# Mutating a minibinder against RecX

The starting design was a helical minibinder of 64 residues, modelled against the regulatory protein RecX from Aureicoccus marinus.

Target sequence: MTFNRPTYTLEEALKKAENYCAYQERCHQEVRQKLIEMRMIPEAIDHILGHLIAEGYLNEGRFTEQFVLGKFRHKGWGKNRLRQELKQRDISGLAIDRALREIDLEEYQATFHQWVEKLWRQSTGKPQANRLQKLKDGLRYRGWEPEWIYEALGDKMKS

Starting design: MISIREELEEELEKAFESGASPKYARQYVYKRYPDYSPSSQRSLFRYLLRRAKSSERFRRFFRR

In silico complex, binder last:
Amino acid sequence: MTFNRPTYTLEEALKKAENYCAYQERCHQEVRQKLIEMRMIPEAIDHILGHLIAEGYLNEGRFTEQFVLGKFRHKGWGKNRLRQELKQRDISGLAIDRALREIDLEEYQATFHQWVEKLWRQSTGKPQANRLQKLKDGLRYRGWEPEWIYEALGDKMKS
Amino acid sequence: MISIREELEEELEKAFESGASPKYARQYVYKRYPDYSPSSQRSLFRYLLRRAKSSERFRRFFRR
Repeated sequence: MTFNRPTYTLEEALKKAENYCAYQERCHQEVRQKLIEMRMIPEAIDHILGHLIAEGYLNEGRFTEQFVLGKFRHKGWGKNRLRQELKQRDISGLAIDRALREIDLEEYQATFHQWVEKLWRQSTGKPQANRLQKLKDGLRYRGWEPEWIYEALGDKMKS
Repeated sequence: MISIREELEEELEKAFESGASPKYARQYVYKRYPDYSPSSQRSLFRYLLRRAKSSERFRRFFRR
């Protein structure tokens, strides 16, 4: 039986949602999906989301800032990828723009160059044309600025 | 520390004392919290109104 799941009262679902948010920062879409999986009806989902926001368990600005810094620093995502991923999570353009502006420019540039070197080293021993293509694809996949990518490719061609 | 609920309830009470309609609460939430998606703003506004309608604090503004 694929649908033999426990039924939750509103109070039980509210407490579970609070704990879900307390464990790590969540966006509204994540919490909504969790409540759908708990088989909550739309009116209960709406009520719980309002409560979580009102009481500070869910803060979309806080989520967005942590998402940006975390993915940027640990996955090497550039701003184009960060914006795409946050739009998919139904984060407002205002929250996205604000969070992206908080990335320090020097750190942004340094992280780009670190990933250029990391990806270049990963293709060591391959023909130069293959190495350049893998570097280009890896940087493009991570959403770095095209101008920066082409400059980095040019630099590797000259070395 | 002031939560979003506390801030909104303080503003809502001041507005209702001045004769504002429930529509003010919706406009205030949207203007004050533009970082939230429209879906999140709607959920927050509805939650606030539901609490106010059942609250002794706001009861006189919603009587019928």

The binder laid its third helix along the target helix running from D46 to E55, with binder L44 and Y47 in the middle of the interface. The preceding loop reached target E60 and the stretch from S92 to R98, while I4 and R5 of the first helix met target A54, and R5 also E55.

Every structure and effect we will see came from computational prediction, with nothing measured. Each variant was compared with the incumbent, the best design up to that point.

## L44V

L44V appeared to impair predicted binding. The binder's leucine, on the third helix, had rested against target I53 and A54, whereas the shorter valine reached only I53. Binder Y47 gained a hydrogen bond to target E55, but binder S37 and S40 lost theirs to E60. The leucine's reach probably helped seat the helix, and it stayed.

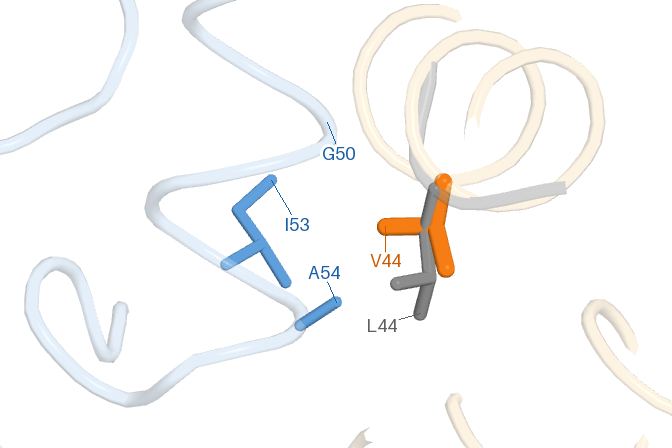
L44V beside target G50, I53 and A54, with the old side chain in gray, the new one in orange and target residues in blue. Each close-up shows one of several predicted models, with close polar atoms joined by dashes; the text follows the consensus of the predictions, so the two can differ.

## P34T + D35I + Y47R

Following P34T + D35I + Y47R, the binder was expected to bind far less tightly. The variant could not be placed reliably, so we have only the old contacts to consider. In the binder's loop, P34 had touched target L94, and D35 had hydrogen-bonded to S92 through its backbone and formed a salt bridge with R98. Binder Y47 had covered target H47, G50, H51 and A54. Losing the acid or the ring could each have been costly, but the blame cannot be divided. None of the mutations was kept.

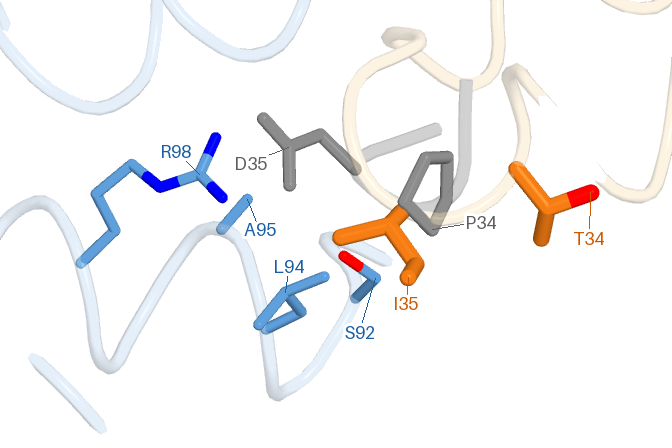
P34T and D35I, laid onto the earlier design's pose, with target S92, L94, A95 and R98.

## R5H

As for R5H, the prediction was looser binding. The binder's arginine had lain against target A54 and E55, forming a salt bridge with the latter. Histidine kept the contact and backbone hydrogen bond with A54 but let go of E55, probably because it is shorter and mostly uncharged. Binder S37 newly touched target D90, yet the incumbent stood.

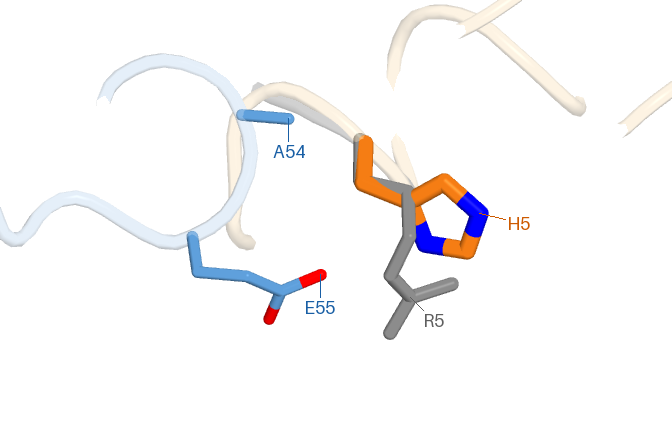
R5H beside target A54 and E55.

## L44A

The computed effect of L44A was strongly unfavorable. Like valine, alanine touched target I53 and missed A54, and binder Y47 again bonded to E55. This time binder I4 also came away from A54. The smaller side chain had cost more, suggesting that this position needed hydrophobic bulk. Leucine remained.

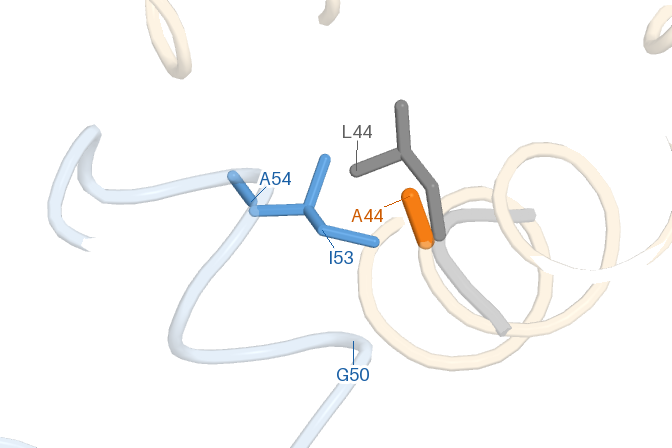
L44A with target G50, I53 and A54.

## R5E + P22I + Y47F

R5E + P22I + Y47F appeared to impair predicted binding severely. At binder position 5, the salt bridge gave way to a glutamate close to the like charge of target E55. Position 22, on the second helix, had no consistent target contact before or after. Phenylalanine at 47 covered the same patch as tyrosine, without the hydrogen bond to target H51. Repulsion is a plausible culprit, although this variant isolated nothing. The whole set was dropped.

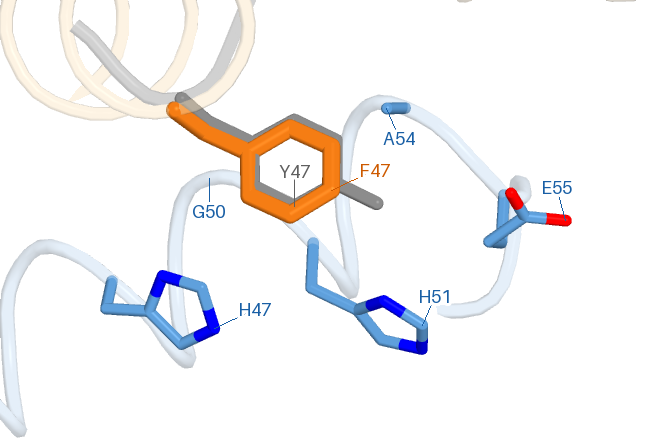
Y47F, one of this variant's mutations, with target H47, G50, H51, A54 and E55.

## Y47M

With Y47M, the binder was predicted to hold the target much less tightly. Of the patch under the tyrosine, methionine retained only target G50. The hydrogen bond to H51 went, as did the one from binder R50 to target H47. Glycine leaves a flat, open spot on a helix, which a ring probably covered better than a flexible chain could. Tyrosine stayed.

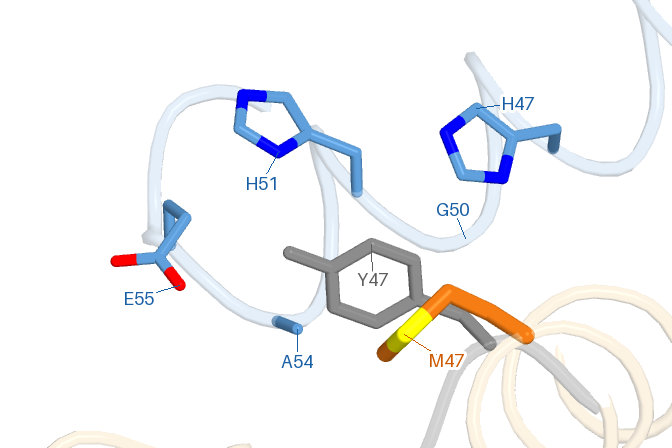
Y47M against target H47, G50, H51, A54 and E55.

## R46Y

For R46Y, modelled binding was about the same as the incumbent's. The arginine, on the binder's third helix, had formed a salt bridge with target D46, while tyrosine found no lasting partner. That bridge evidently added little, perhaps because water competes well for such charges. With no gain, arginine was retained.

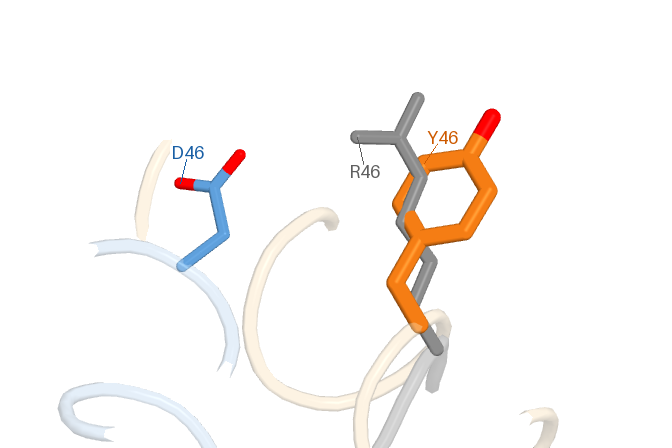
R46Y near target D46.

## R5K

R5K had an unfavorable effect on predicted binding. Lysine preserved the binder's salt bridge with target E55 and its contacts with A54, but no longer nestled against E55. Binder S43 also lost touch with target L49. Positive charge alone seemed insufficient, and arginine's broad, flat tip may have fitted better. It stayed in place.

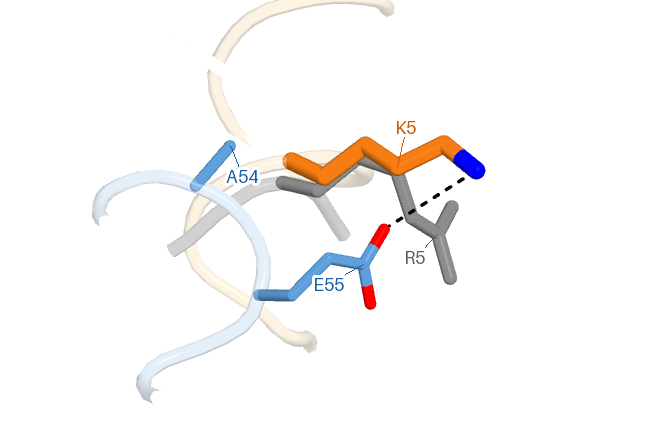
R5K beside target A54 and E55.

## Y47N

Y47N appeared to do great harm to modelled binding. Asparagine, like methionine, touched only target G50. Binder R51 picked up a hydrogen bond to target H51 and a salt bridge with E55, while binder S39 lost its hydrogen bond to R32. The new polar links apparently could not replace the ring's coverage, and the variant was discarded.

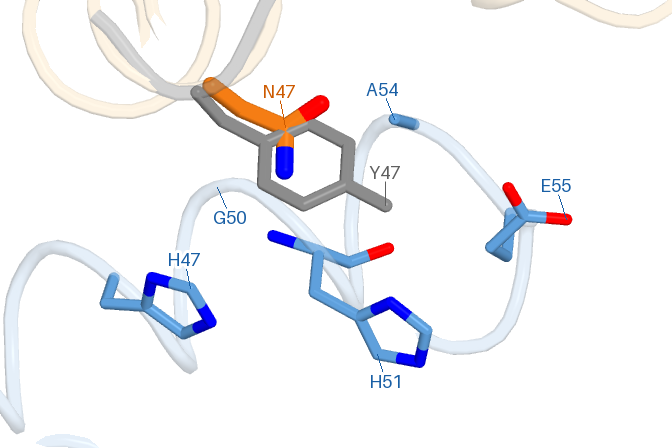
Y47N with target H47, G50, H51, A54 and E55.

## S37H

After S37H, the binder was expected to bind about as tightly as the incumbent. This loop position traded its backbone hydrogen bond to target E60 for contact with H28 and D90. Binder S39 and S40 also lost their hydrogen bonds to target R32 and E60, respectively. Gains and losses may have cancelled, and serine was kept.

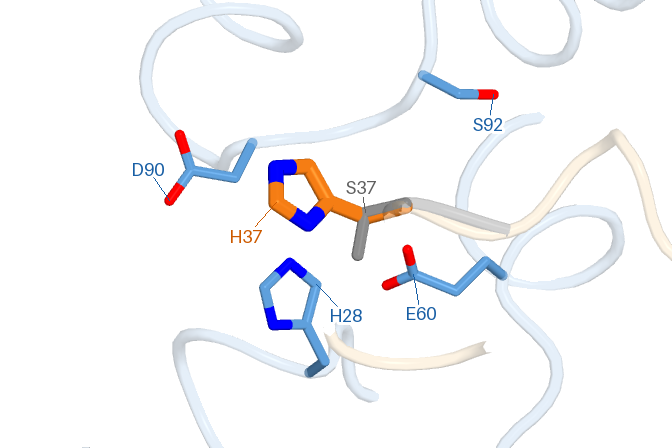
S37H among target H28, E60, D90 and S92.

## A15L

In the case of A15L, the prediction was tighter binding. Neither residue at this position in the binder's first helix made sustained contact with the target, and the only addition was binder S3 touching target E55. The contacts do not really explain the gain, though leucine might have firmed up the binder's own fold. This variant became the incumbent.

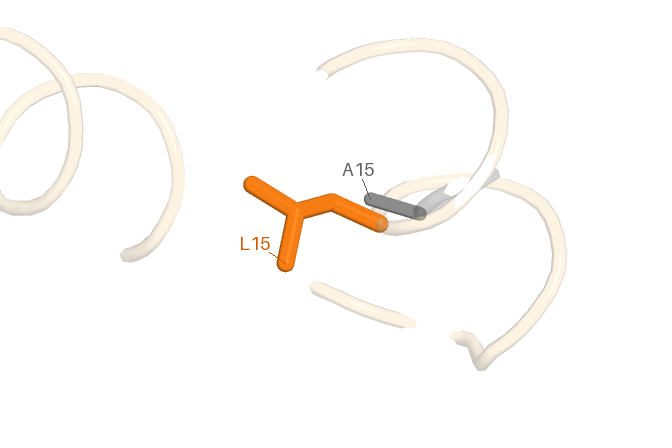
A15L, with no target residue near enough to be drawn.

## R5K on the A15L background

The predicted effect of R5K on the new incumbent was unfavorable. This time lysine reproduced all of the arginine's contacts with target A54 and E55, so those do not account for the loss. Binder R42 did sit near the like charge of target R32, which may have contributed. Arginine again remained.

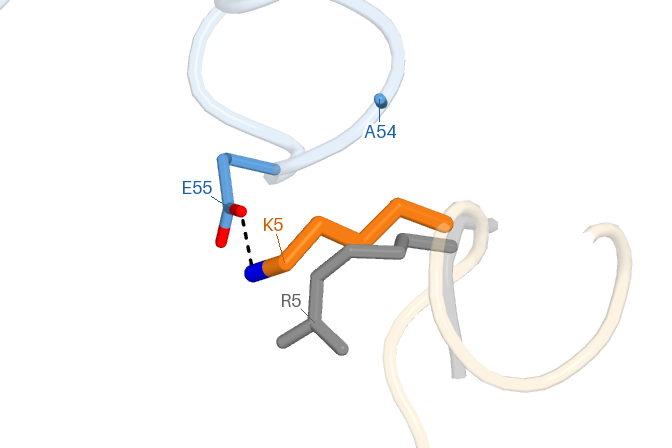
R5K in the A15L design, beside target A54 and E55.

## Y47H

Y47H appeared to weaken predicted binding. The binder's new histidine still covered target G50, H51 and A54, but lost contact with the target's own H47 and the hydrogen bond to H51. A salt bridge between binder R42 and target D46 also disappeared. The penalty was milder than methionine or asparagine had incurred earlier, consistent with a smaller ring doing part of the job. Tyrosine was retained.

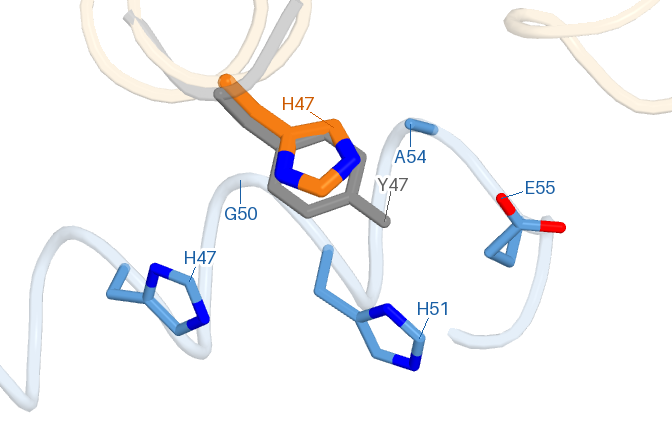
Binder mutation Y47H against target H47, G50, H51, A54 and E55.

## S40R

Following S40R, the binder was predicted to bind far more weakly. The serine, early in the binder's third helix, had hydrogen-bonded to target E60. With arginine there, no trustworthy arrangement of the complex emerged. Although its charge might seem to suit a glutamate, the long side chain may simply have lacked room. Serine stayed.

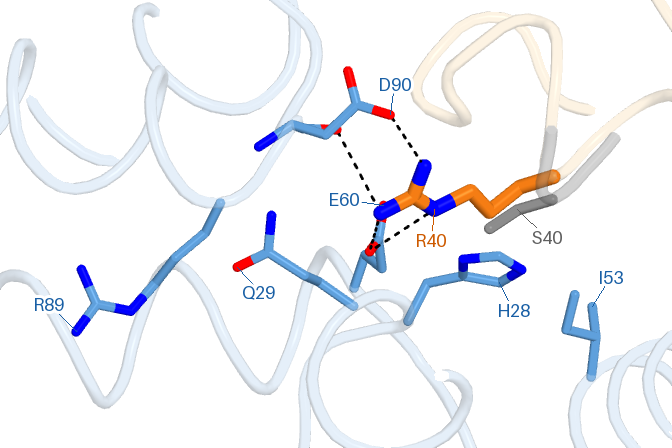
S40R with target H28, Q29, I53, E60, R89 and D90.

## S39T

As for S39T, the modelled binder held the target more tightly. The binder's serine had hydrogen-bonded to target R32, whereas threonine leaned against H28. Its extra methyl group plausibly supplied a snug contact worth more than that bond. S39T joined A15L in the incumbent.

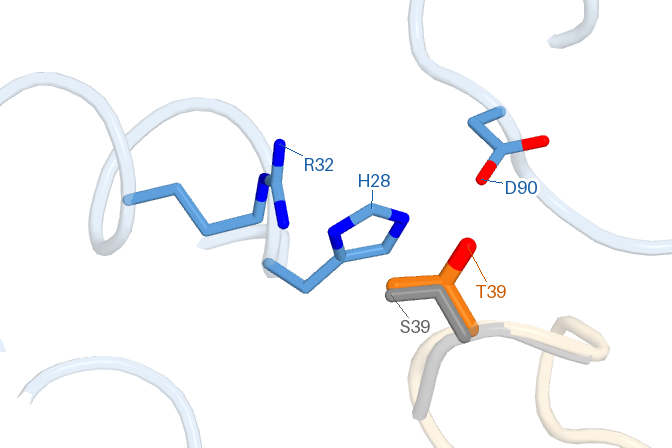
S39T near target H28, R32 and D90.

## P34E + Y36H + Y47F

The computed effect of P34E + Y36H + Y47F was favorable. In the binder's loop, E34 kept the proline's contact with target L94 and added a salt bridge with R98. Binder H36 stayed against target N59 and E60 and gained a hydrogen bond to the backbone of E60. It gave up target I53, which binder Y33 now touched. Binder F47 preserved the ring's footprint without the hydrogen bond to target H51, while binder S3 and I4 lost their target contacts. The loop's new polar interactions may explain the gain, but no single mutation can be credited. All were carried forward.

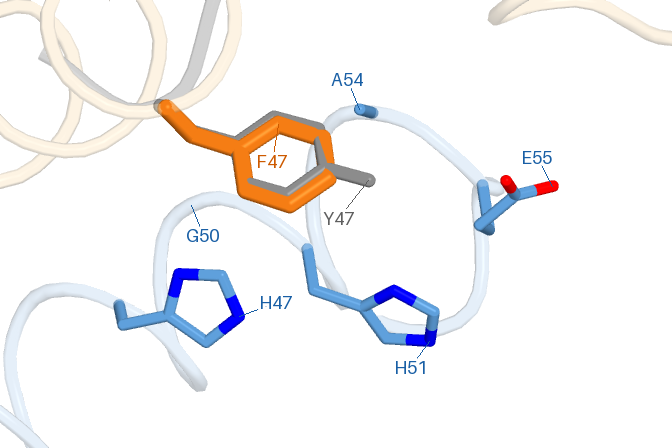
Y47F, one mutation of this set, over target H47, G50, H51, A54 and E55.

## The resulting design

The best design overall carried A15L + P34E + Y36H + S39T + Y47F. It was predicted to bind far better than the starting design, with a confidently modelled interface.

Final sequence: MISIREELEEELEKLFESGASPKYARQYVYKRYEDHSPTSQRSLFRFLLRRAKSSERFRRFFRR

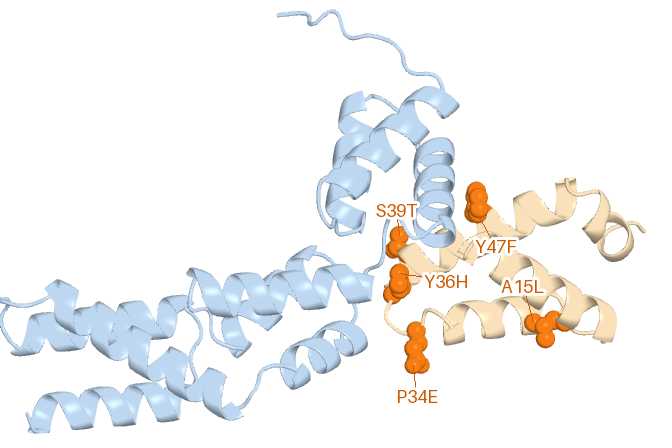
The whole final complex, with the target in pale blue, the binder in pale orange and side chains that differ from the start as orange spheres.

## What this target wants from a binder

The predictions favored a large aromatic ring at binder position 47, spread over target H47, G50, H51 and A54. Tyrosine served, and so did phenylalanine in combination with loop mutations. They also favored leucine at binder 44, spanning target I53 and A54, and arginine at binder 5, facing target E55.

Around that core, the modelled preferences were serine over arginine at binder 40, beside target E60, and threonine at binder 39, against target H28. Leucine at binder 15 helped without touching the target. Glutamate at binder 34, near target R98, and histidine at 36, near E60, were supported only as part of a set. Binder positions 37 and 46 each tolerated the substitution tried.

The predictions argued against shrinking binder position 44, losing or shrinking the ring at 47, putting bulk at 40, and replacing the arginine at 5, even with lysine.